Scientist: What surface does this nanobody cover on its target, a putative restriction endonuclease domain-containing protein from Anoxybacillus thermarum?

The target sequence is MAPPPTPKHQQVVMLLSAEFVAHLRGKTCRVFVSPIDVCFSNDEWVQLDIVIVCDSNKISDDRIIGPPDIIVEVLSPSTAKKDRLIKYRRYEQAGVHEYWIVDPVHEYVEVHVLTDGVYQLLWYVF

The starting binder is DVQLQESGGGLVQAGGSLRLSCAASGSVLDFLLMGWWRQAPGKEREFVARIFIDGETELADSVKGRFTISIDSAENTLALQMNRLKPEDTAVYYCFAYDDGPYWGQGTQVTVSS

Predicted structure:
């Protein structure tokens, strides 16, 4: 069982989610926060900090089916380097259009954007 | 803070070869991935090749069979061997390393004349 999120982690998730909700008001994309099951395949589900889904056909009564359009993950002290590489490659291969990595400790955001099957770092803010 | 320094660029005739090197201030074996991107005038920076910490490599379709990416642990460098160069390979080639964040070199010019 993963350790529970810290208050700082939860605060960052909440503030980012609020900005996404405000930005997407009146549009078809929907914002979801953990806990929610996101199923990349029949036998593979994960829970993610923030997901944005723009195809309503991916939203079922009890889960998200298929890769989200945007995944945002807020790093915690327990995040291992190997886990970051596995996730990076998984989301890239699954076709997740944007993968945001937010580090509240070092105060940066990475936005990886899928271009021709390969993530390219669009921008990086301290 | 990681510093990357490219070398090995230059002018070469079509069909020729060049080997680019990228020296890193940290250990090249510790990055989640390292790679090469390039940018031609008036175009966006595009992927060329990358090598992951587990040793897997990936190359852009446009360079498969012609380019090879490798790590020289003895020299602590990332290398890009470029064979059968074409004029469309002309670009500034940037070394890239990724771990706790992105690190870019300043780039080295490769010019392929017909």
């Amino acid at each position: 069982m993963a350790p529970p999120p810290t208050p700082k982690h939860q605060q960052v998730v909440m503030l980012l989610s609020a900005e996404f909700v405000a930005h997407l008001r009146g549009k078809t994309c929907r914002v979801f926060v953990s806990p929610i099951d996101v199923c990349f395949s029949n036998d593979e589900w994960v829970q993610l900090d923030i997901v944005i889904v723009c195809d309503s056909n991916k939203i079922s009564d009890d889960r998200i089916i298929g890769p989200p359009d945007i995944i945002v993950e807020v790093l915690s002290p327990s995040t291992a380097k190997k886990d970051r590489l596995i996730k990076y490659r998984r989301y890239e291969q699954a076709g997740v259009h944007e993968y945001w990595i937010v580090d509240p400790v070092h105060e940066y955001v990475e936005v990886h954007v899928l271009t021709d099957g390969v993530y390219q770092l669009l921008w990086y803010v301290f | 803070d990681v510093q990357l320094q490219e070398s090995g660029g230059g002018l070469v005739q079509a069909g020729g070869s060049l080997r680019l090197s990228c020296a890193a201030s940290g250990s090249v074996l510790d990055f989640l991935l390292m790679g090469w991107w390039r940018q031609a005038p008036g175009k966006e920076r595009e992927f060329v090749a990358r090598i992951f910490i587990d040793g897997e490599t990936e190359l852009a379709d446009s360079v498969k069979g012609r380019f090879t990416i490798s790590i020289d642990s003895a020299e602590n460098t990332l290398a890009l061997q470029m064979n059968r160069l074409k004029p469309e390979d002309t670009a500034v080639y940037y070394c890239f390393a990724y771990d706790d964040g992105p690190y870019w070199g300043q780039g080295t010019q490769v010019t392929v004349s017909s």

Colleague: It covers a helix and neighboring strands, where charged side chains mix with hydrophobic ones. Every structure and binding outcome here is computed from a modelled interface rather than measured. Numbering runs sequentially along each chain, not by an antibody scheme.

Scientist: The binder's L32 and L33, in CDR1, rest against target K81 and Y88 respectively, while F52, in CDR2, lies on target L85 and R89. Which direction does predicted affinity move with L32Y, L33F and F52Q?

Colleague: Sharply downward, so the starting design remains the current lead. The mutant has no reliable placement on the target. Trading a ring for polar glutamine may cost hydrophobic contact, but the changes can't be separated.

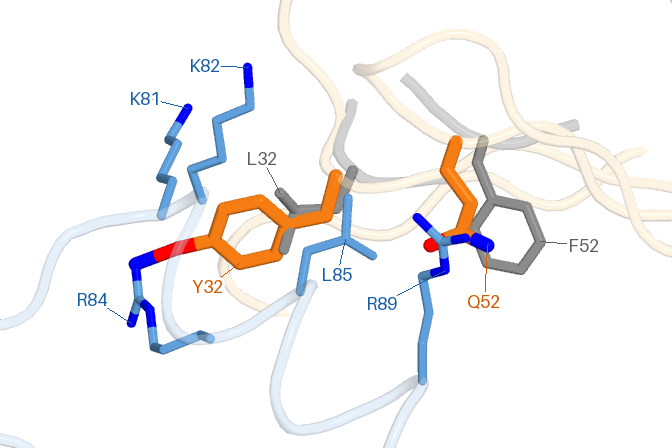
Binder changes L32Y and F52Q near target K81, L85 and R89, with old side chains gray, new ones orange and target residues blue. Only one of the repeated predictions is pictured each time, with dashes for its possible hydrogen bonds; only those that persist from model to model count as bonds in the text.

Scientist: Binder I53, in CDR2, only grazes target L85. Does I53M reduce predicted affinity?

Colleague: No, computed affinity seems to increase, and this becomes the current lead. Methionine also just brushes L85, while binder Y98 gains contact with target Y88. An unbranched side chain may let the loops settle differently, though the local contacts don't explain the gain.

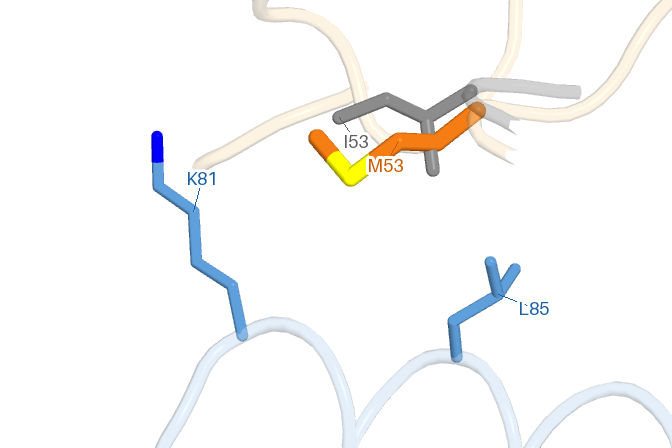
Binder change I53M beside target K81 and L85.

Scientist: Would you expect L32F and F52S to loosen the hold? The binder's leucine meets target K81, and its phenylalanine covers target L85 and R89.

Colleague: Yes, the predicted hold loosens greatly, and no convincing bound arrangement emerges. Serine is probably too small to replace the ring, although L32F could contribute.

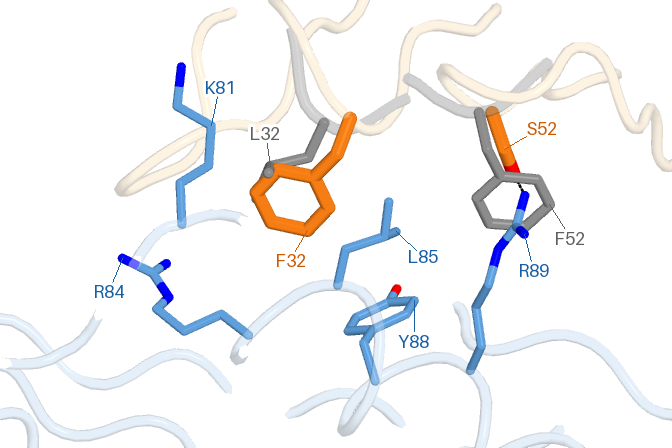
Binder changes L32F and F52S near target K81, L85 and R89.

Scientist: In CDR3, binder Y98 hydrogen-bonds to target R84, E110 and H112, and binder D99 forms a salt bridge with target K81. Which way does affinity move with Y98R and D99Y?

Colleague: Far downward in the prediction, with no dependable pose. Losing both an aromatic hydrogen-bonding group and a complementary charge is a plausible cause.

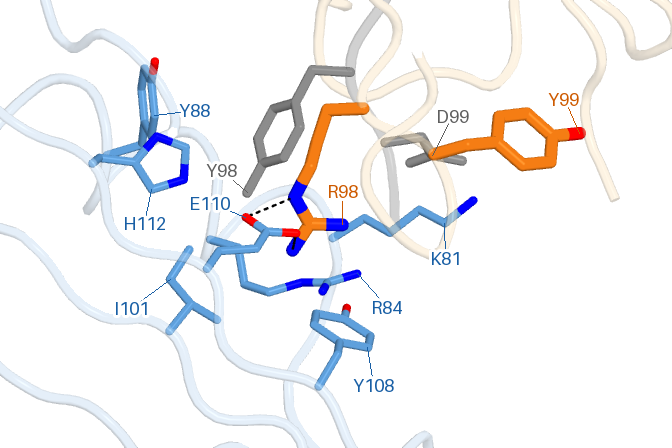
Binder changes Y98R and D99Y among target K81, R84, E110 and H112.

Scientist: Binder L33 leans on target Y88. Does L33Y alone reduce affinity?

Colleague: Yes, predicted affinity seems to decrease, so leucine stays. The tyrosine keeps that contact and adds a hydrogen bond to Y88, and binder M53 settles against target L85. Those gains don't explain the decline; perhaps burying a hydroxyl costs more than its bond repays.

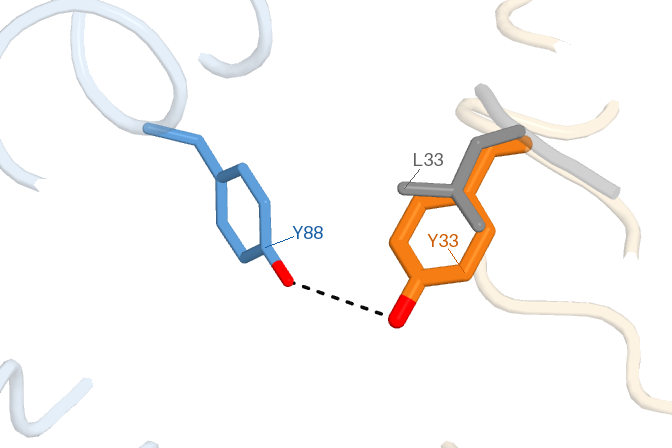
Binder change L33Y beside target Y88.

Scientist: Binder R50, in CDR2, pairs with target E92, and D100, in CDR3, has a backbone hydrogen bond with target Y108. Would you expect R50L and D100I to loosen the hold?

Colleague: Yes, the modelled hold loosens considerably, and the binder's position becomes uncertain. Leucine cannot make the arginine's salt bridge, which may account for part of the loss.

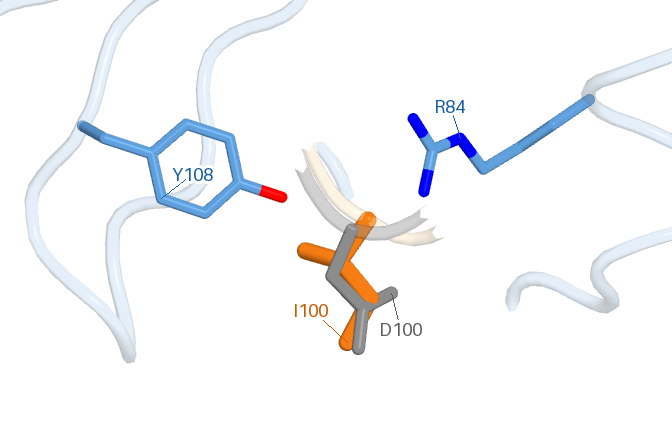
Binder change D100I near target R84 and Y108, with the mutant laid onto the earlier design's pose.

Scientist: Which direction does affinity take with R50T, Y98K and D99W? The original binder residues engage target E92, the patch around E110, and K81, respectively.

Colleague: Steeply downward, by prediction, leaving no trustworthy contacts to read. Salt-bridging groups vanish from CDR2 and CDR3 along with the tyrosine ring, which probably undermines both loops.

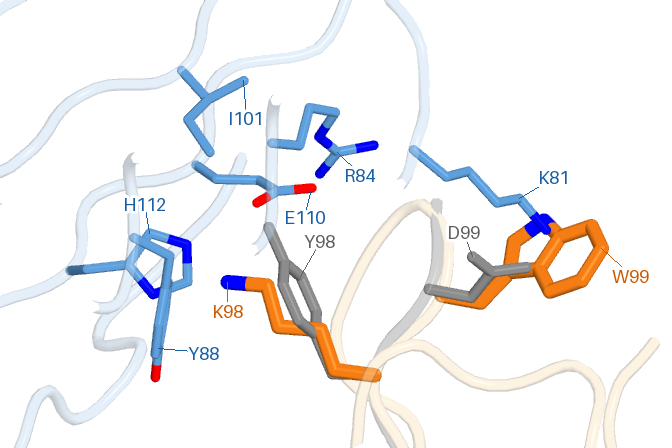
Binder changes Y98K and D99W, overlaid on the earlier design's pose near target K81, R84 and E110.

Scientist: Binder R50 and E56 pair with target E92 and R89, while P102, in CDR3, sits against target L121 and Y124. Do R50V, E56Q and P102V reduce affinity?

Colleague: Yes, computed affinity seems to fall a long way, with no clear docking position. Neutralizing the charges and freeing the backbone from proline's constraint could each matter.

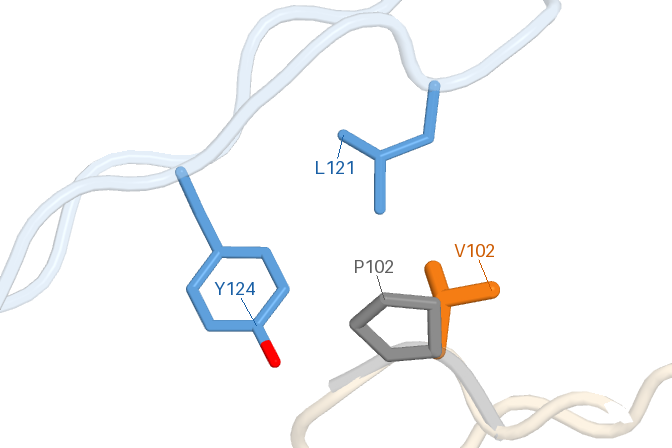
Binder change P102V near target L121 and Y124, superimposed on the earlier design's pose.

Scientist: Binder L29, in CDR1, has no lasting target contact; E58, in CDR2, lies near target E92; and D100 has its backbone bond with target Y108. Would you expect L29D, E58T and D100Y to loosen the hold?

Colleague: No, the predicted hold tightens, and all three enter the current lead. Binder Y100 lies against target R84, T58 skims target V118, and D29 finds no steady partner. Binder D99 gains a salt bridge to target R84, while binder L32 and M53 reach target L85 and K81. Relieving repulsion between acids and laying a ring against arginine may both help, but neither is isolated.

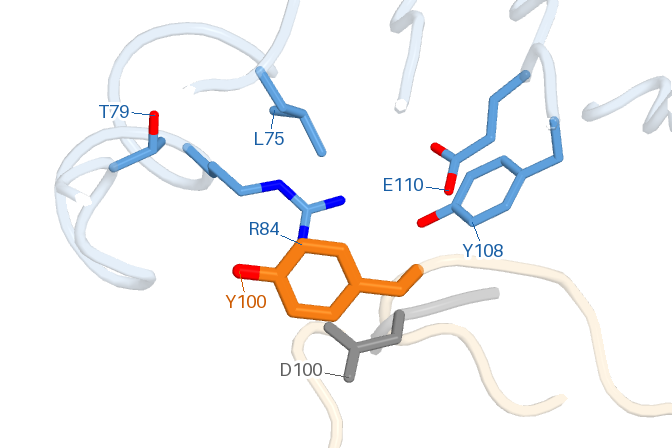
Binder change D100Y among target L75, R84 and Y108.

Scientist: Binder G101, in CDR3, lightly touches target E110 and W123. Which way does affinity move with G101S?

Colleague: Strongly downward in the model. Serine makes only glancing contact with target Y108, E110 and Y124, and binder M53 loses its contact with target K81. The loop may need glycine's small size or backbone freedom.

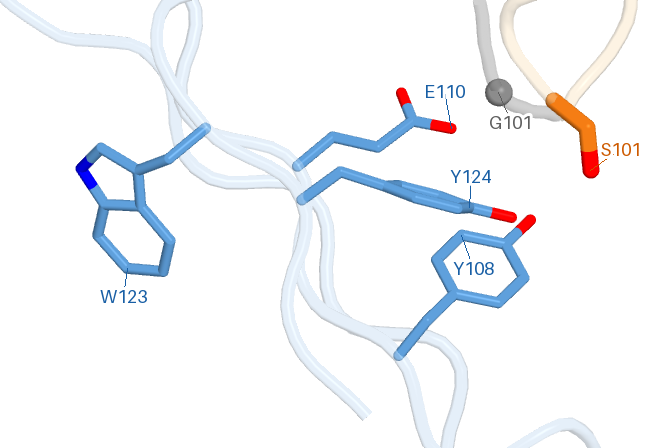
Binder change G101S near target Y108, E110, W123 and Y124.

Scientist: Binder D54, in CDR2, touches target L85 and forms a salt bridge with target R89. Does D54I reduce affinity?

Colleague: Yes, predicted affinity seems to drop sharply. Isoleucine keeps the L85 contact and binder Y100 gains one with target Y108, but the salt bridge is gone. Hydrophobic contact apparently cannot replace the charge here.

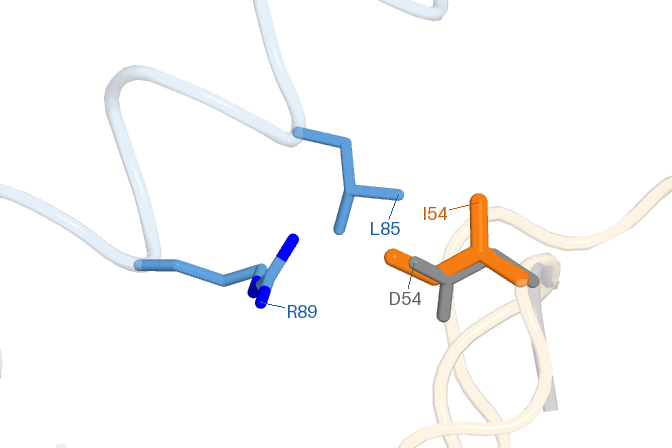
Binder change D54I beside target L85 and R89.

Scientist: Binder F52 now covers target L85, Y88 and R89, M53 meets target K81, and G101 brushes target E110 and W123. Would you expect F52Y, M53L and G101N to loosen the hold?

Colleague: Yes, it is predicted to loosen greatly, without a credible pose. Given G101S, replacing glycine is a reasonable suspect, so this says little about tyrosine alone at position 52.

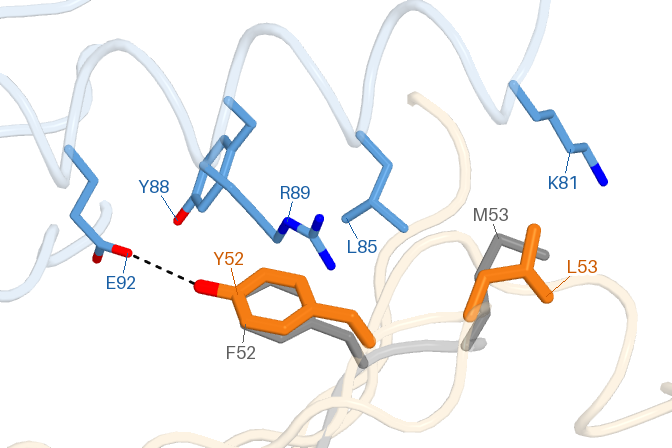
Binder changes F52Y and M53L near target K81, L85, Y88 and R89.

Scientist: Binder R50 pairs with target E92, Y98 bonds to target R84, E110 and H112, and Y100 rests on target R84. Where does affinity go with R50N, Y98R and Y100R?

Colleague: Far downward, as computed, and the placement is unresolved. The lost rings and salt bridge could explain it, as could added positive charge near target R84.

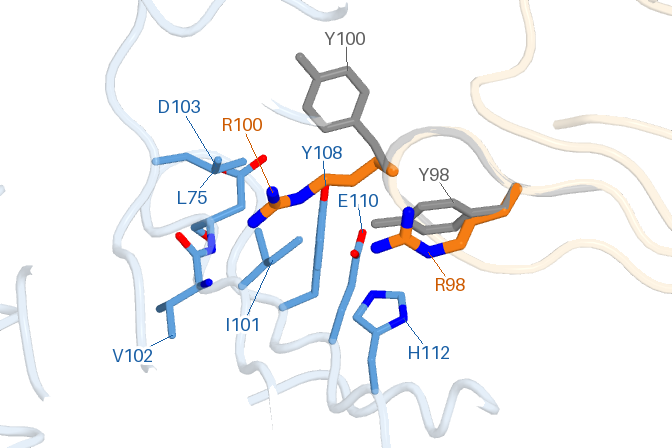
Binder changes Y100R and Y98R, laid onto the earlier design's pose near target Y108, E110 and H112.

Scientist: Does F52N by itself reduce affinity? It replaces the binder's ring over target L85, Y88 and R89.

Colleague: Yes, modelled affinity seems to decrease greatly, and no reliable complex emerges. This isolates position 52, suggesting that a small polar amide cannot substitute for a broad nonpolar face against the helix.

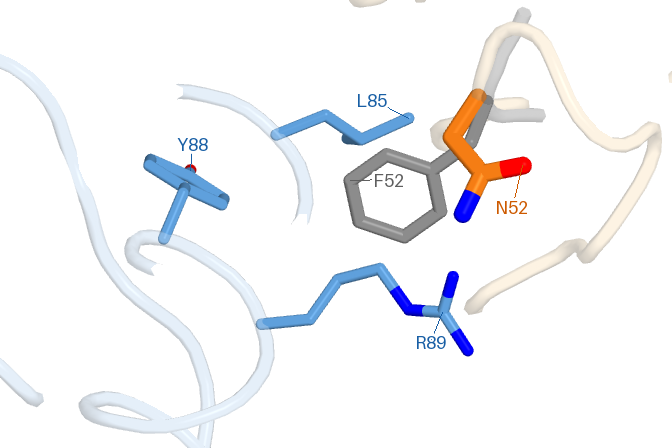
Binder change F52N beside target L85, Y88 and R89.

Scientist: Binder L32 now lies against target R84 and L85, and D54 pairs with target R89. Would you expect L32E and D54R to loosen the hold?

Colleague: Yes, the expected hold is much looser, with no well-defined pose. The new arginine probably repels target R89, and glutamate may sit poorly against target L85.

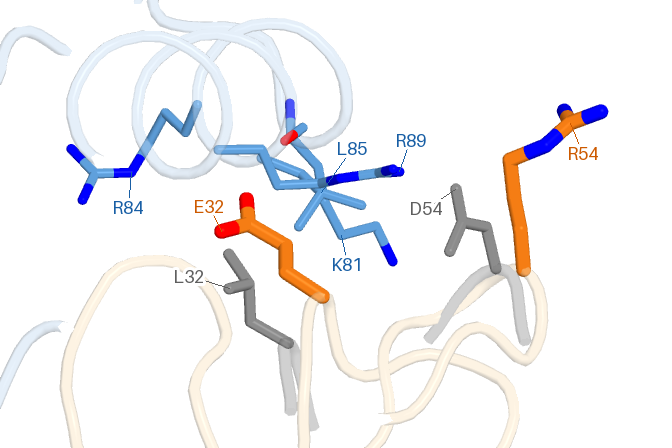
Binder changes L32E and D54R near target R84, L85 and R89.

Scientist: Which direction does affinity move with D54W, at that same binder contact with target L85 and R89?

Colleague: Steeply downward in the prediction, and the binder can't be placed with confidence. Bulk may add trouble, but isoleucine, arginine and tryptophan all remove the negative charge, the likeliest shared cause.

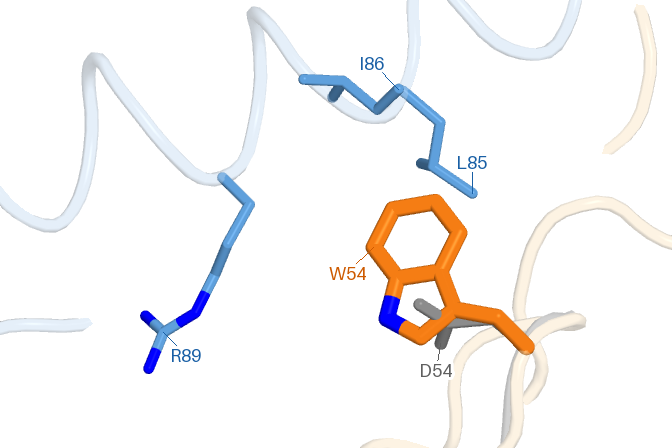
Binder change D54W near target L85, I86 and R89.

Scientist: Binder E56 pairs with target R89, Y98 engages the patch around target E110, and P102 lies on target L121 and W123. Do E56Y, Y98D and P102W reduce affinity?

Colleague: Yes, predicted affinity seems far lower, with no settled binding mode. Aspartate may repel target E110, although the lost salt bridge and bulky tryptophan are also candidates.

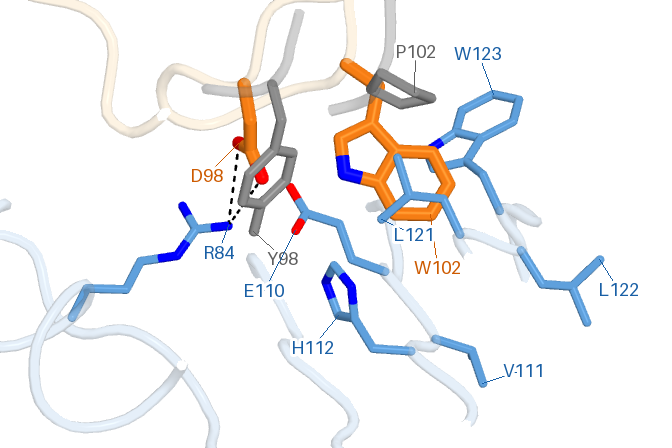
Binder changes Y98D and P102W among target E110, H112, L121 and W123.

Scientist: In CDR1, binder D29 has no steady partner, and D30 has a backbone hydrogen bond with target K81. Would you expect D29L and D30Y to loosen the hold?

Colleague: No, the modelled hold tightens, making this the current lead. Binder Y30 keeps the backbone bond, and the restored L29 still has no lasting contact. Binder Y98 regains target Y88, and Y100 settles against target Y108. The benefit may be indirect, and neither change can take sole credit.

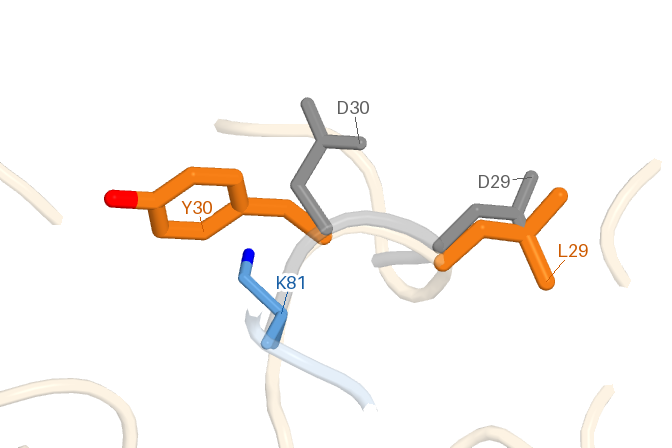
Binder changes D30Y and D29L with target K81.

Scientist: Which design comes out best overall?

Colleague: That one, carrying D30Y, I53M, E58T and D100Y. It is predicted to bind far better than the start, with moderate confidence in its interface.

Its sequence is DVQLQESGGGLVQAGGSLRLSCAASGSVLYFLLMGWWRQAPGKEREFVARIFMDGETTLADSVKGRFTISIDSAENTLALQMNRLKPEDTAVYYCFAYDYGPYWGQGTQVTVSS

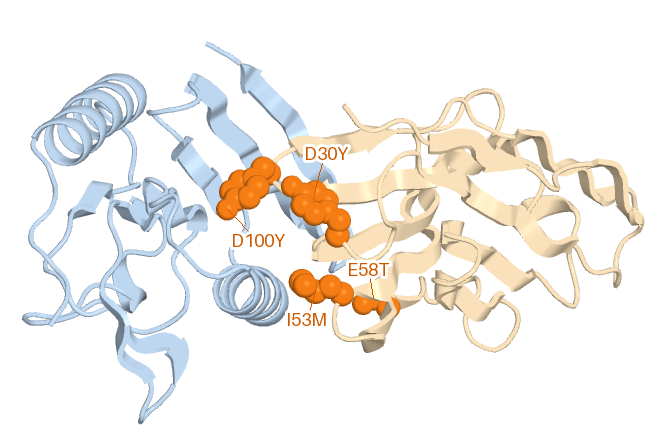
The whole final complex, with the target pale blue, the binder pale orange and side chains that differ from the start as orange spheres.

Scientist: What does this target want from a binder?

Colleague: Along the helix, the predictions favor hydrophobic contact bordered by complementary charges. The clearest cases are the binder's aromatic F52 over target L85, Y88 and R89, and its acidic D54 beside R89. Binder R50 pairs with target E92, E56 with target R89, and D99 with target K81 and R84, though support for these comes from combined changes. The binder also fares better with methionine than isoleucine at 53, and with leucine than tyrosine at 33.

Toward the strands, they favor a CDR3 with Y98 bonding to target E110 and H112, Y100 against target L75, R84 and Y108, and P102 on target L121 and W123, again judged from combined changes. Glycine is preferred at binder position 101, where the final model has a backbone bond with target E110. The predictions argue against small polar residues at binder position 52, losing the acid at 54, charged replacements at 98, adding a side chain at 101 and, more tentatively, an acid at 58 facing target E92.